# A helical minibinder for the flagellar rod protein FlgC

The surface covered by the binder was a long, mostly helical face of FlgC, a flagellar basal-body rod protein from Actinomycetota. Hydrophobic side chains ran along it, interspersed with polar and charged ones. The 92-residue binder laid its second helix along this face, with its first and third helices alongside.

Target sequence: MSAIFKILDVATSGMGAYKTWLNAVADNVANMNNTVATSEAAFRERFVEVKPIVGEDSLGDGVVVSRAVFGSADGRLTYEPNHPLADAEGMVRNPEINLTDQMVYMQLAQRGYQANVRSFESAKEAYDTILSIGR

Starting binder: DEEEIREEKAEEIREILRKRVESVEEHAEIVRRAAEEEGDEEIEKFLEAVDAYKDLVKRYARAAVKLADKLEARGGDDSEELLEKLLELVRQ

Backbone model:
Amino acid sequence: MSAIFKILDVATSGMGAYKTWLNAVADNVANMNNTVATSEAAFRERFVEVKPIVGEDSLGDGVVVSRAVFGSADGRLTYEPNHPLADAEGMVRNPEINLTDQMVYMQLAQRGYQANVRSFESAKEAYDTILSIGR
Amino acid sequence: DEEEIREEKAEEIREILRKRVESVEEHAEIVRRAAEEEGDEEIEKFLEAVDAYKDLVKRYARAAVKLADKLEARGGDDSEELLEKLLELVRQ
Repeated sequence: MSAIFKILDVATSGMGAYKTWLNAVADNVANMNNTVATSEAAFRERFVEVKPIVGEDSLGDGVVVSRAVFGSADGRLTYEPNHPLADAEGMVRNPEINLTDQMVYMQLAQRGYQANVRSFESAKEAYDTILSIGR
Repeated sequence: DEEEIREEKAEEIREILRKRVESVEEHAEIVRRAAEEEGDEEIEKFLEAVDAYKDLVKRYARAAVKLADKLEARGGDDSEELLEKLLELVRQ
């Protein structure tokens, strides 16, 4: 009983970090084509800082600090003279976000996501049996 | 044909994730009803964990679908390769 709940607590505390990471990827992808005038700030890429709570040598009860870190608002000037927001030199400002990089970030997030899924489902299977949810 | 191939891969990603989200939503509903009937602290704590897990799966699905949509729309040889990699990730 208590060991199962401890495993659930660890797995769920790790989930918050990966929720933040996955949201960052989704937001970056949704906004990567968000062109603005050169007088405006670009959409800033979201990055995530994640710290593991539990090491193999410790059964930590610490809090995982997870936060978004924002990239530069400078973006990239792009020559698009027919764009409605183009300045006198034909330039617009686009976010500095690369779709291939977001795929890499997704692949990295996948590893942590799958580890949390496996830990949670192991405990879920045991606890569903105790609750007689399958009757 | 190339556009059709990308469309088929993106749709498979969407279908896999739709089914996965439905599965976690069904499980959470079952646990929620059990918690309403018994209402003890252990069941309530389990429901909170199930809800957190459900939310994580839905956020994963959101990110994967947005990537699939962008890769399908972008086109090109590298977009098809990345879409295949994404499909392999989702299938895990």

Every structure and binding outcome here came from a prediction model, and none was measured. Each step edited the current lead, at first the starting binder, and was judged against it. All edits were to the binder.

## 1. Ile43Met, Leu56Met and Leu89Val

In this triple variant, predicted recognition of the target was far poorer. Ile43 had rested on target Leu131, Leu56 among Met15, Tyr18, Lys19 and Tyr113, and Leu89 against Gln107 and Gln110. The variant could not be placed reliably, and no single edit could be blamed.

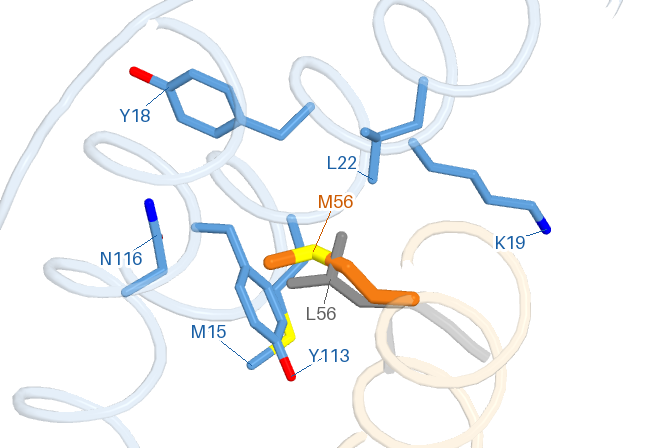
Leu56Met near target Met15, Tyr18, Lys19 and Tyr113, with the old side chain gray, the new one orange and target residues blue. Here and below, any dashes link polar atoms that lie close in one sampled model; a bond that most other predictions lack is treated as absent in the text.

## 2. Ile43Val, Tyr60His and Arg74Ile

This variant was expected to show much weaker binding than the current lead. The edits shortened side chains facing target Leu131, the patch around Tyr113, and Leu99, respectively. Lost packing was a plausible cause, though the binding mode was too uncertain to tell.

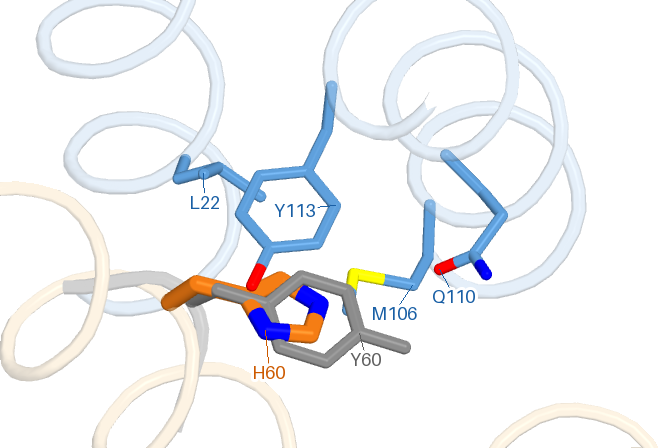
Tyr60His, laid onto the earlier pose, with target Leu22, Met106, Gln110 and Tyr113.

## 3. Leu56Lys

The Leu56Lys variant probably bound far worse, according to the model, which found no dependable pose. Leucine had occupied a largely nonpolar site formed by target Met15, Tyr18, Lys19 and Tyr113. Lysine presumably brought a charge that was costly to bury, particularly beside Lys19.

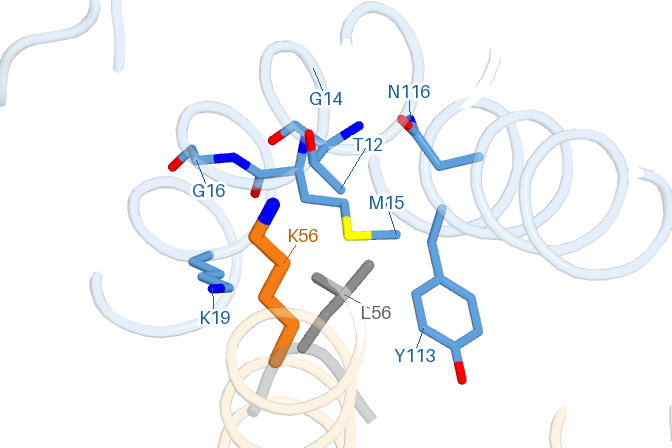
Leu56Lys, laid onto the earlier pose, near target Met15, Lys19 and Tyr113.

## 4. Leu71Gln

With Leu71Gln, computed recognition fell sharply, and the binder's position became uncertain. Leu71, late in the second helix, had touched target Leu99. A polar amide was likely a poor substitute in that hydrophobic pairing.

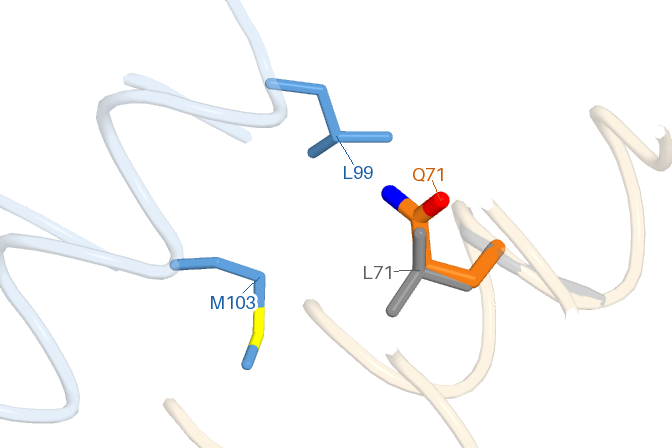
Leu71Gln, laid onto the earlier pose, beside target Leu99 and Met103.

## 5. Tyr60Val

The Tyr60Val variant was predicted to bind much more weakly than the current lead and had no clear docking position. Tyrosine had nestled among target Leu22, Met106, Gln110 and Tyr113, hydrogen bonding to Gln110. Valine could not supply that side-chain bond and probably left a gap.

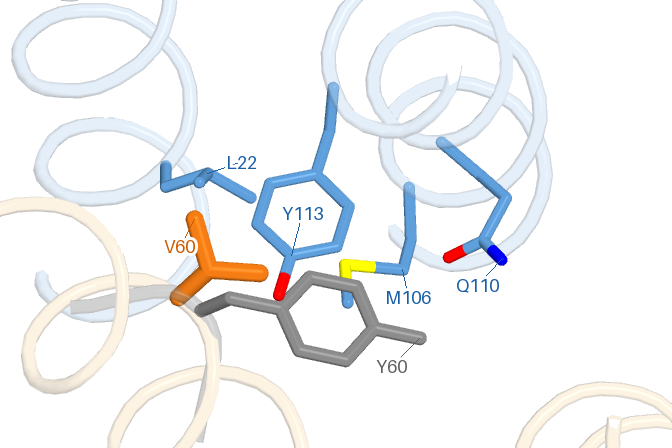
Tyr60Val, laid onto the earlier pose, with target Leu22, Met106, Gln110 and Tyr113.

## 6. Ala49Ser, Lys66Gln and Leu67Tyr

This variant probably bound far worse, by the model's estimate. Ala49 had met target Leu8, Lys66 had lain over Ala26, Val29 and Ala30, and Leu67 had sat among Val25, Val29, Gln102, Met103 and Met106. Tyrosine may have crowded that last site, but with three edits and no trustworthy pose, this remained a guess.

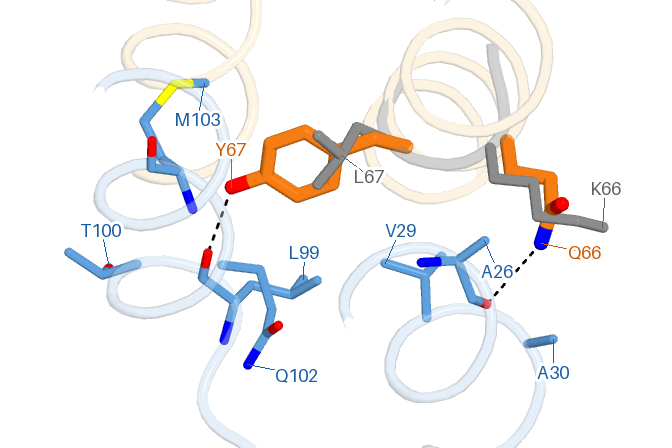
Leu67Tyr and Lys66Gln near target Ala26, Val29, Ala30, Gln102 and Met103.

## 7. Leu67Val, Lys70Leu and Leu82Trp

Here, modelled recognition was far poorer, with no convincing complex. Leu67 shrank, Lys70 lost its charge beside target Val29 and Leu99, and Leu82, in the third helix, became much bulkier against Thr100 and Met103. Any of these could have spoiled the fit.

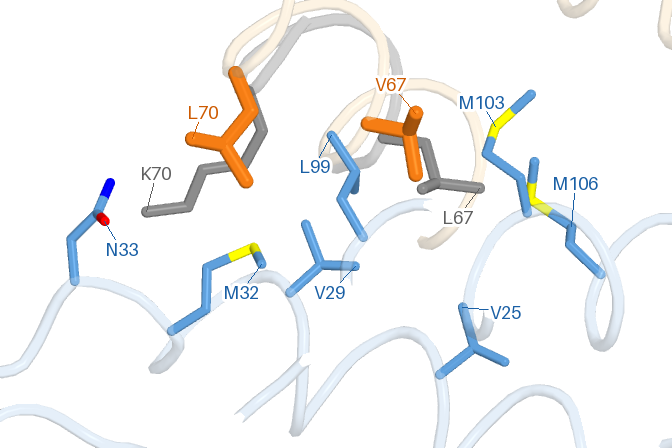
Leu67Val and Lys70Leu near target Val25, Val29, Leu99, Met103 and Met106.

## 8. His27Lys

The His27Lys variant was expected to bind much more weakly than the current lead, and its placement was unreliable. From the first helix, histidine had touched target Lys124 and hydrogen bonded to Asp128. Lysine might have suited the aspartate, but perhaps it was repelled by Lys124 or missed the ring's geometry.

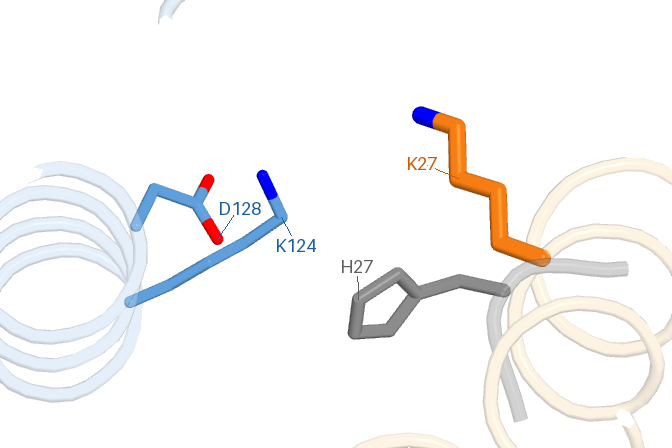
His27Lys beside target Lys124 and Asp128.

## 9. Tyr60Phe

The Tyr60Phe variant probably bound far worse, the prediction indicated, and again no pose was secure. Phenylalanine kept the ring and removed only the hydroxyl. Together with the valine result, this suggested that the hydrogen bond to target Gln110 mattered beyond hydrophobic bulk.

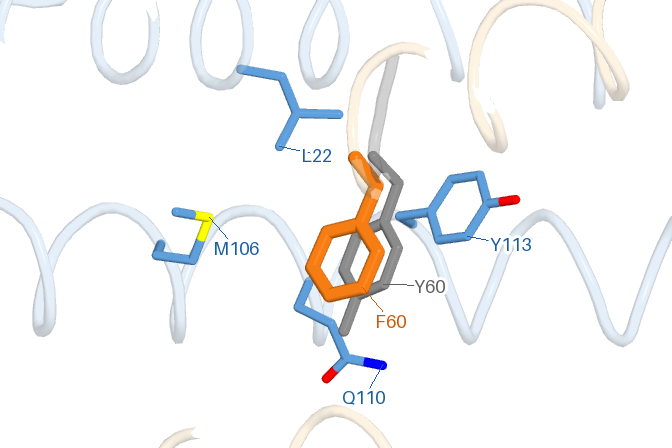
Tyr60Phe with target Leu22, Met106, Gln110 and Tyr113.

## 10. Glu41Ala

In the Glu41Ala variant, predicted recognition was better, and it became the current lead. Glu41, in the second helix, had made no consistent target contact. Alanine only grazed target Phe5, while binder Lys85 newly met Gln107. These small changes hardly explained the gain, though alanine's preference for helices may have helped.

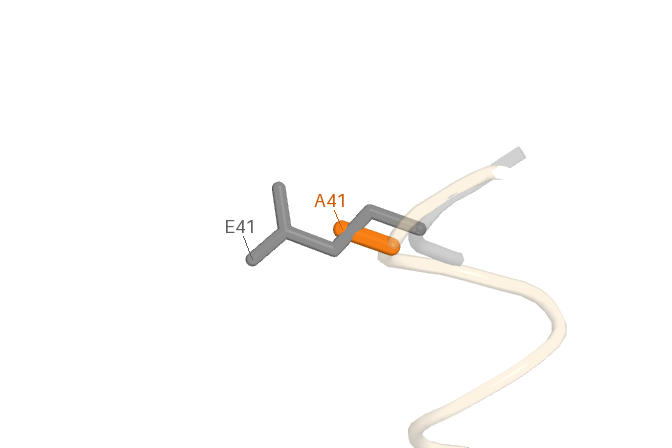
Glu41Ala, with no target residue close enough to be drawn.

## 11. Tyr53Ile

The Tyr53Ile variant was expected to show much weaker binding than the current lead and could not be positioned with confidence. In the starting complex, tyrosine had spanned target Met15, Val117 and Phe120 and hydrogen bonded to Glu121. Isoleucine lacked the hydroxyl and probably could not cover the same surface.

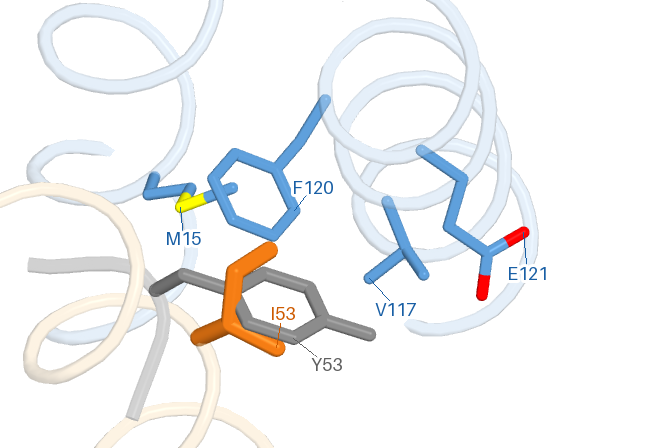
Tyr53Ile with target Met15, Val117, Phe120 and Glu121.

## 12. Ala34Leu

The Ala34Leu variant probably bound better, as modelled, and became the current lead, retaining Glu41Ala. Neither residue at this first-helix position touched the target consistently at this stage, so the contacts offered no explanation.

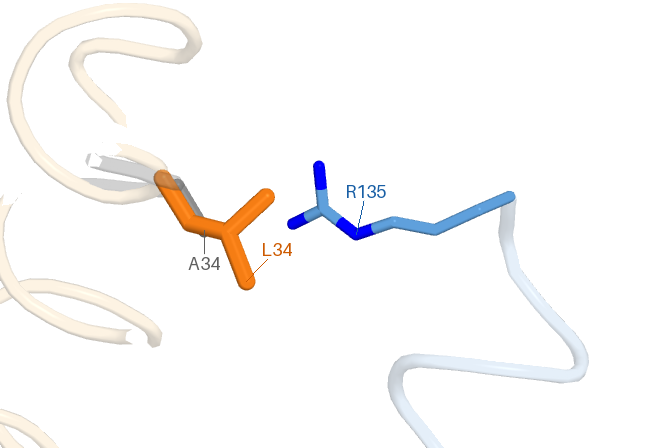
Ala34Leu near target Arg135.

## 13. Leu89Met

With Leu89Met, computed recognition was intact but no better, so the current lead stood. Methionine kept leucine's contacts with target Gln107 and Gln110, including the backbone hydrogen bond, and also reached Met106. Meanwhile, binder Glu42 lost its backbone hydrogen bond to Tyr127, possibly offsetting any benefit.

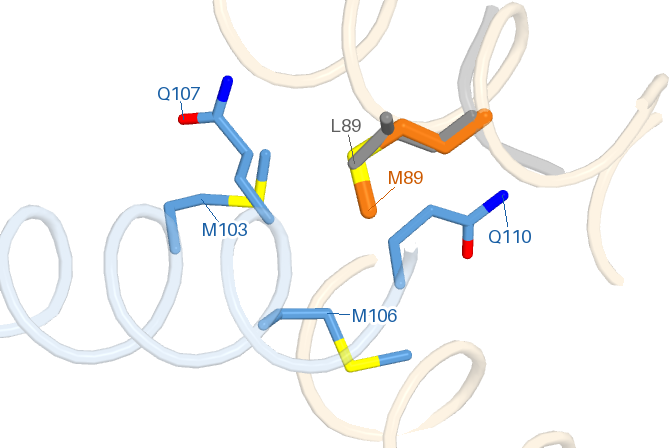
Leu89Met with target Met103, Met106, Gln107 and Gln110.

## 14. Lys66Val

The Lys66Val variant was predicted to bind on par with the current lead and was not kept. Valine still touched target Ala26 and Val29 but no longer Ala30, and binder Glu42, Leu82 and Lys85 also shed contacts. This site apparently needed no positive charge.

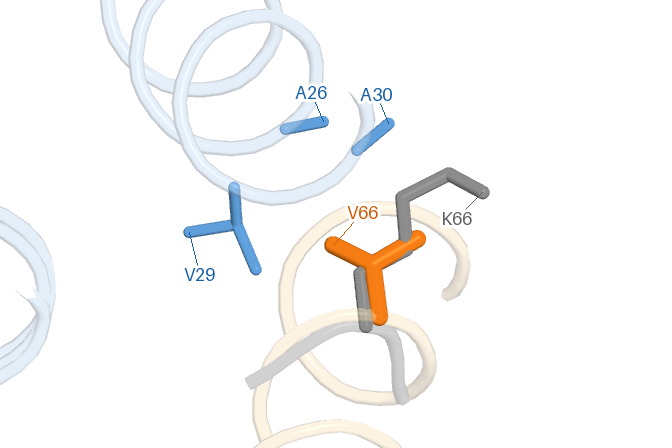
Lys66Val beside target Ala26, Val29 and Ala30.

## 15. Arg59Ser, Lys70Gln and Leu89Met

This variant probably bound better, by the model's reckoning, and all three edits entered the current lead. Ser59 preserved arginine's contact with target Lys19 and hydrogen bond to Asn23, without placing a positive charge beside that lysine. Gln70 still met Met32 and Leu99 and bonded to Asn33, as lysine had in the preceding lead, and added a hydrogen bond to the Val29 backbone. Met89 again reached Met106.

Elsewhere, binder Lys45 gained packing against target Leu8 and Asp9, Glu48 came close to the like-charged Asp9, and Glu42, Phe46 and Ala52 lost contacts. Leu89Met alone had been neutral, which pointed toward the other edits or the combination without separating them.

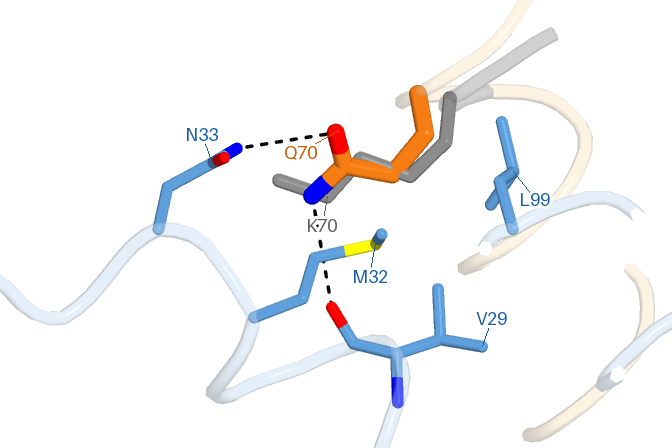
Lys70Gln with target Val29, Met32, Asn33 and Leu99.

## 16. Asp55Glu

In the Asp55Glu variant, predicted recognition was essentially unchanged, and the current lead stayed. Both acids lay against target Lys19, so the extra methylene seemed to offer little.

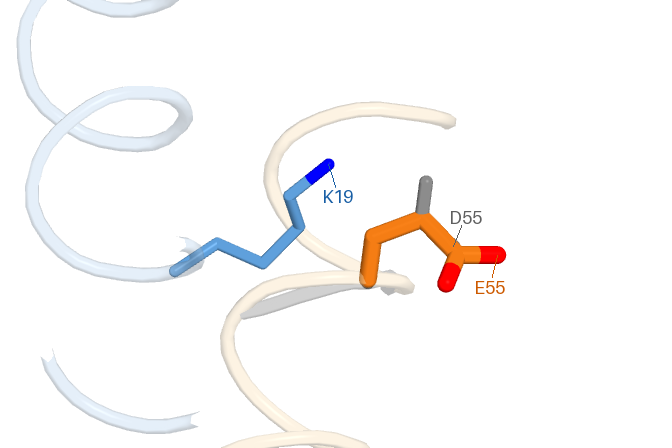
Asp55Glu beside target Lys19.

## What the predictions favored

The best design overall came from step 15 and carried Ala34Leu, Glu41Ala, Arg59Ser, Lys70Gln and Leu89Met. It was predicted to bind far better than the start, with a confidently modelled interface in which Leu34 now touched target Leu131 and Ile133.

Final binder: DEEEIREEKAEEIREILRKRVESVEEHAEIVRRLAEEEGDAEIEKFLEAVDAYKDLVKSYARAAVKLADQLEARGGDDSEELLEKLLEMVRQ

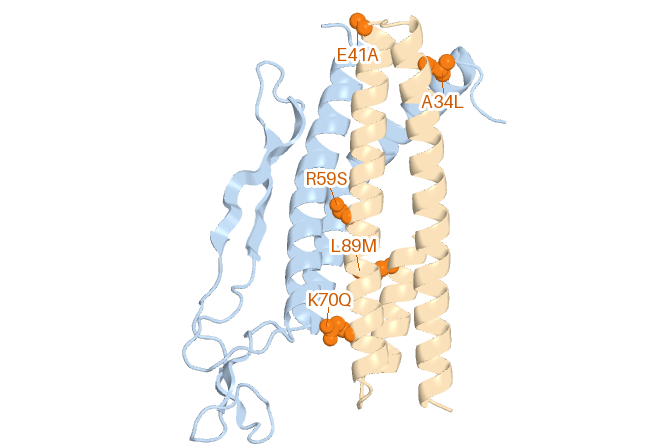
The final complex, with the target pale blue, the binder pale orange and side chains that differ from the start as orange spheres.

The predictions favored preserving the second helix's hydrophobic face: a large aromatic at binder position 53 over target Met15, Val117 and Phe120, leucine at 56 by Tyr18 and Tyr113, tyrosine at 60 bonding to Gln110, and leucine at 71 against Leu99. They also favored histidine at 27, facing Asp128. Binder Phe46 and Leu67 made broad hydrophobic contacts, and Lys45 and Arg62 paired with target Asp9 and Asp27, though none was tested alone.

The gains came around this core, from leucine at 34, alanine at 41, and neutral hydrogen-bonding residues at 59 and 70 accompanied by methionine at 89. Positions 55, 66 and 89 tolerated the single edits tried on the later leads. The predictions argued against lysine at 27 or 56, a polar amide at 71, replacing the ring at 53 with a smaller branched side chain, and giving up the hydroxyl at 60.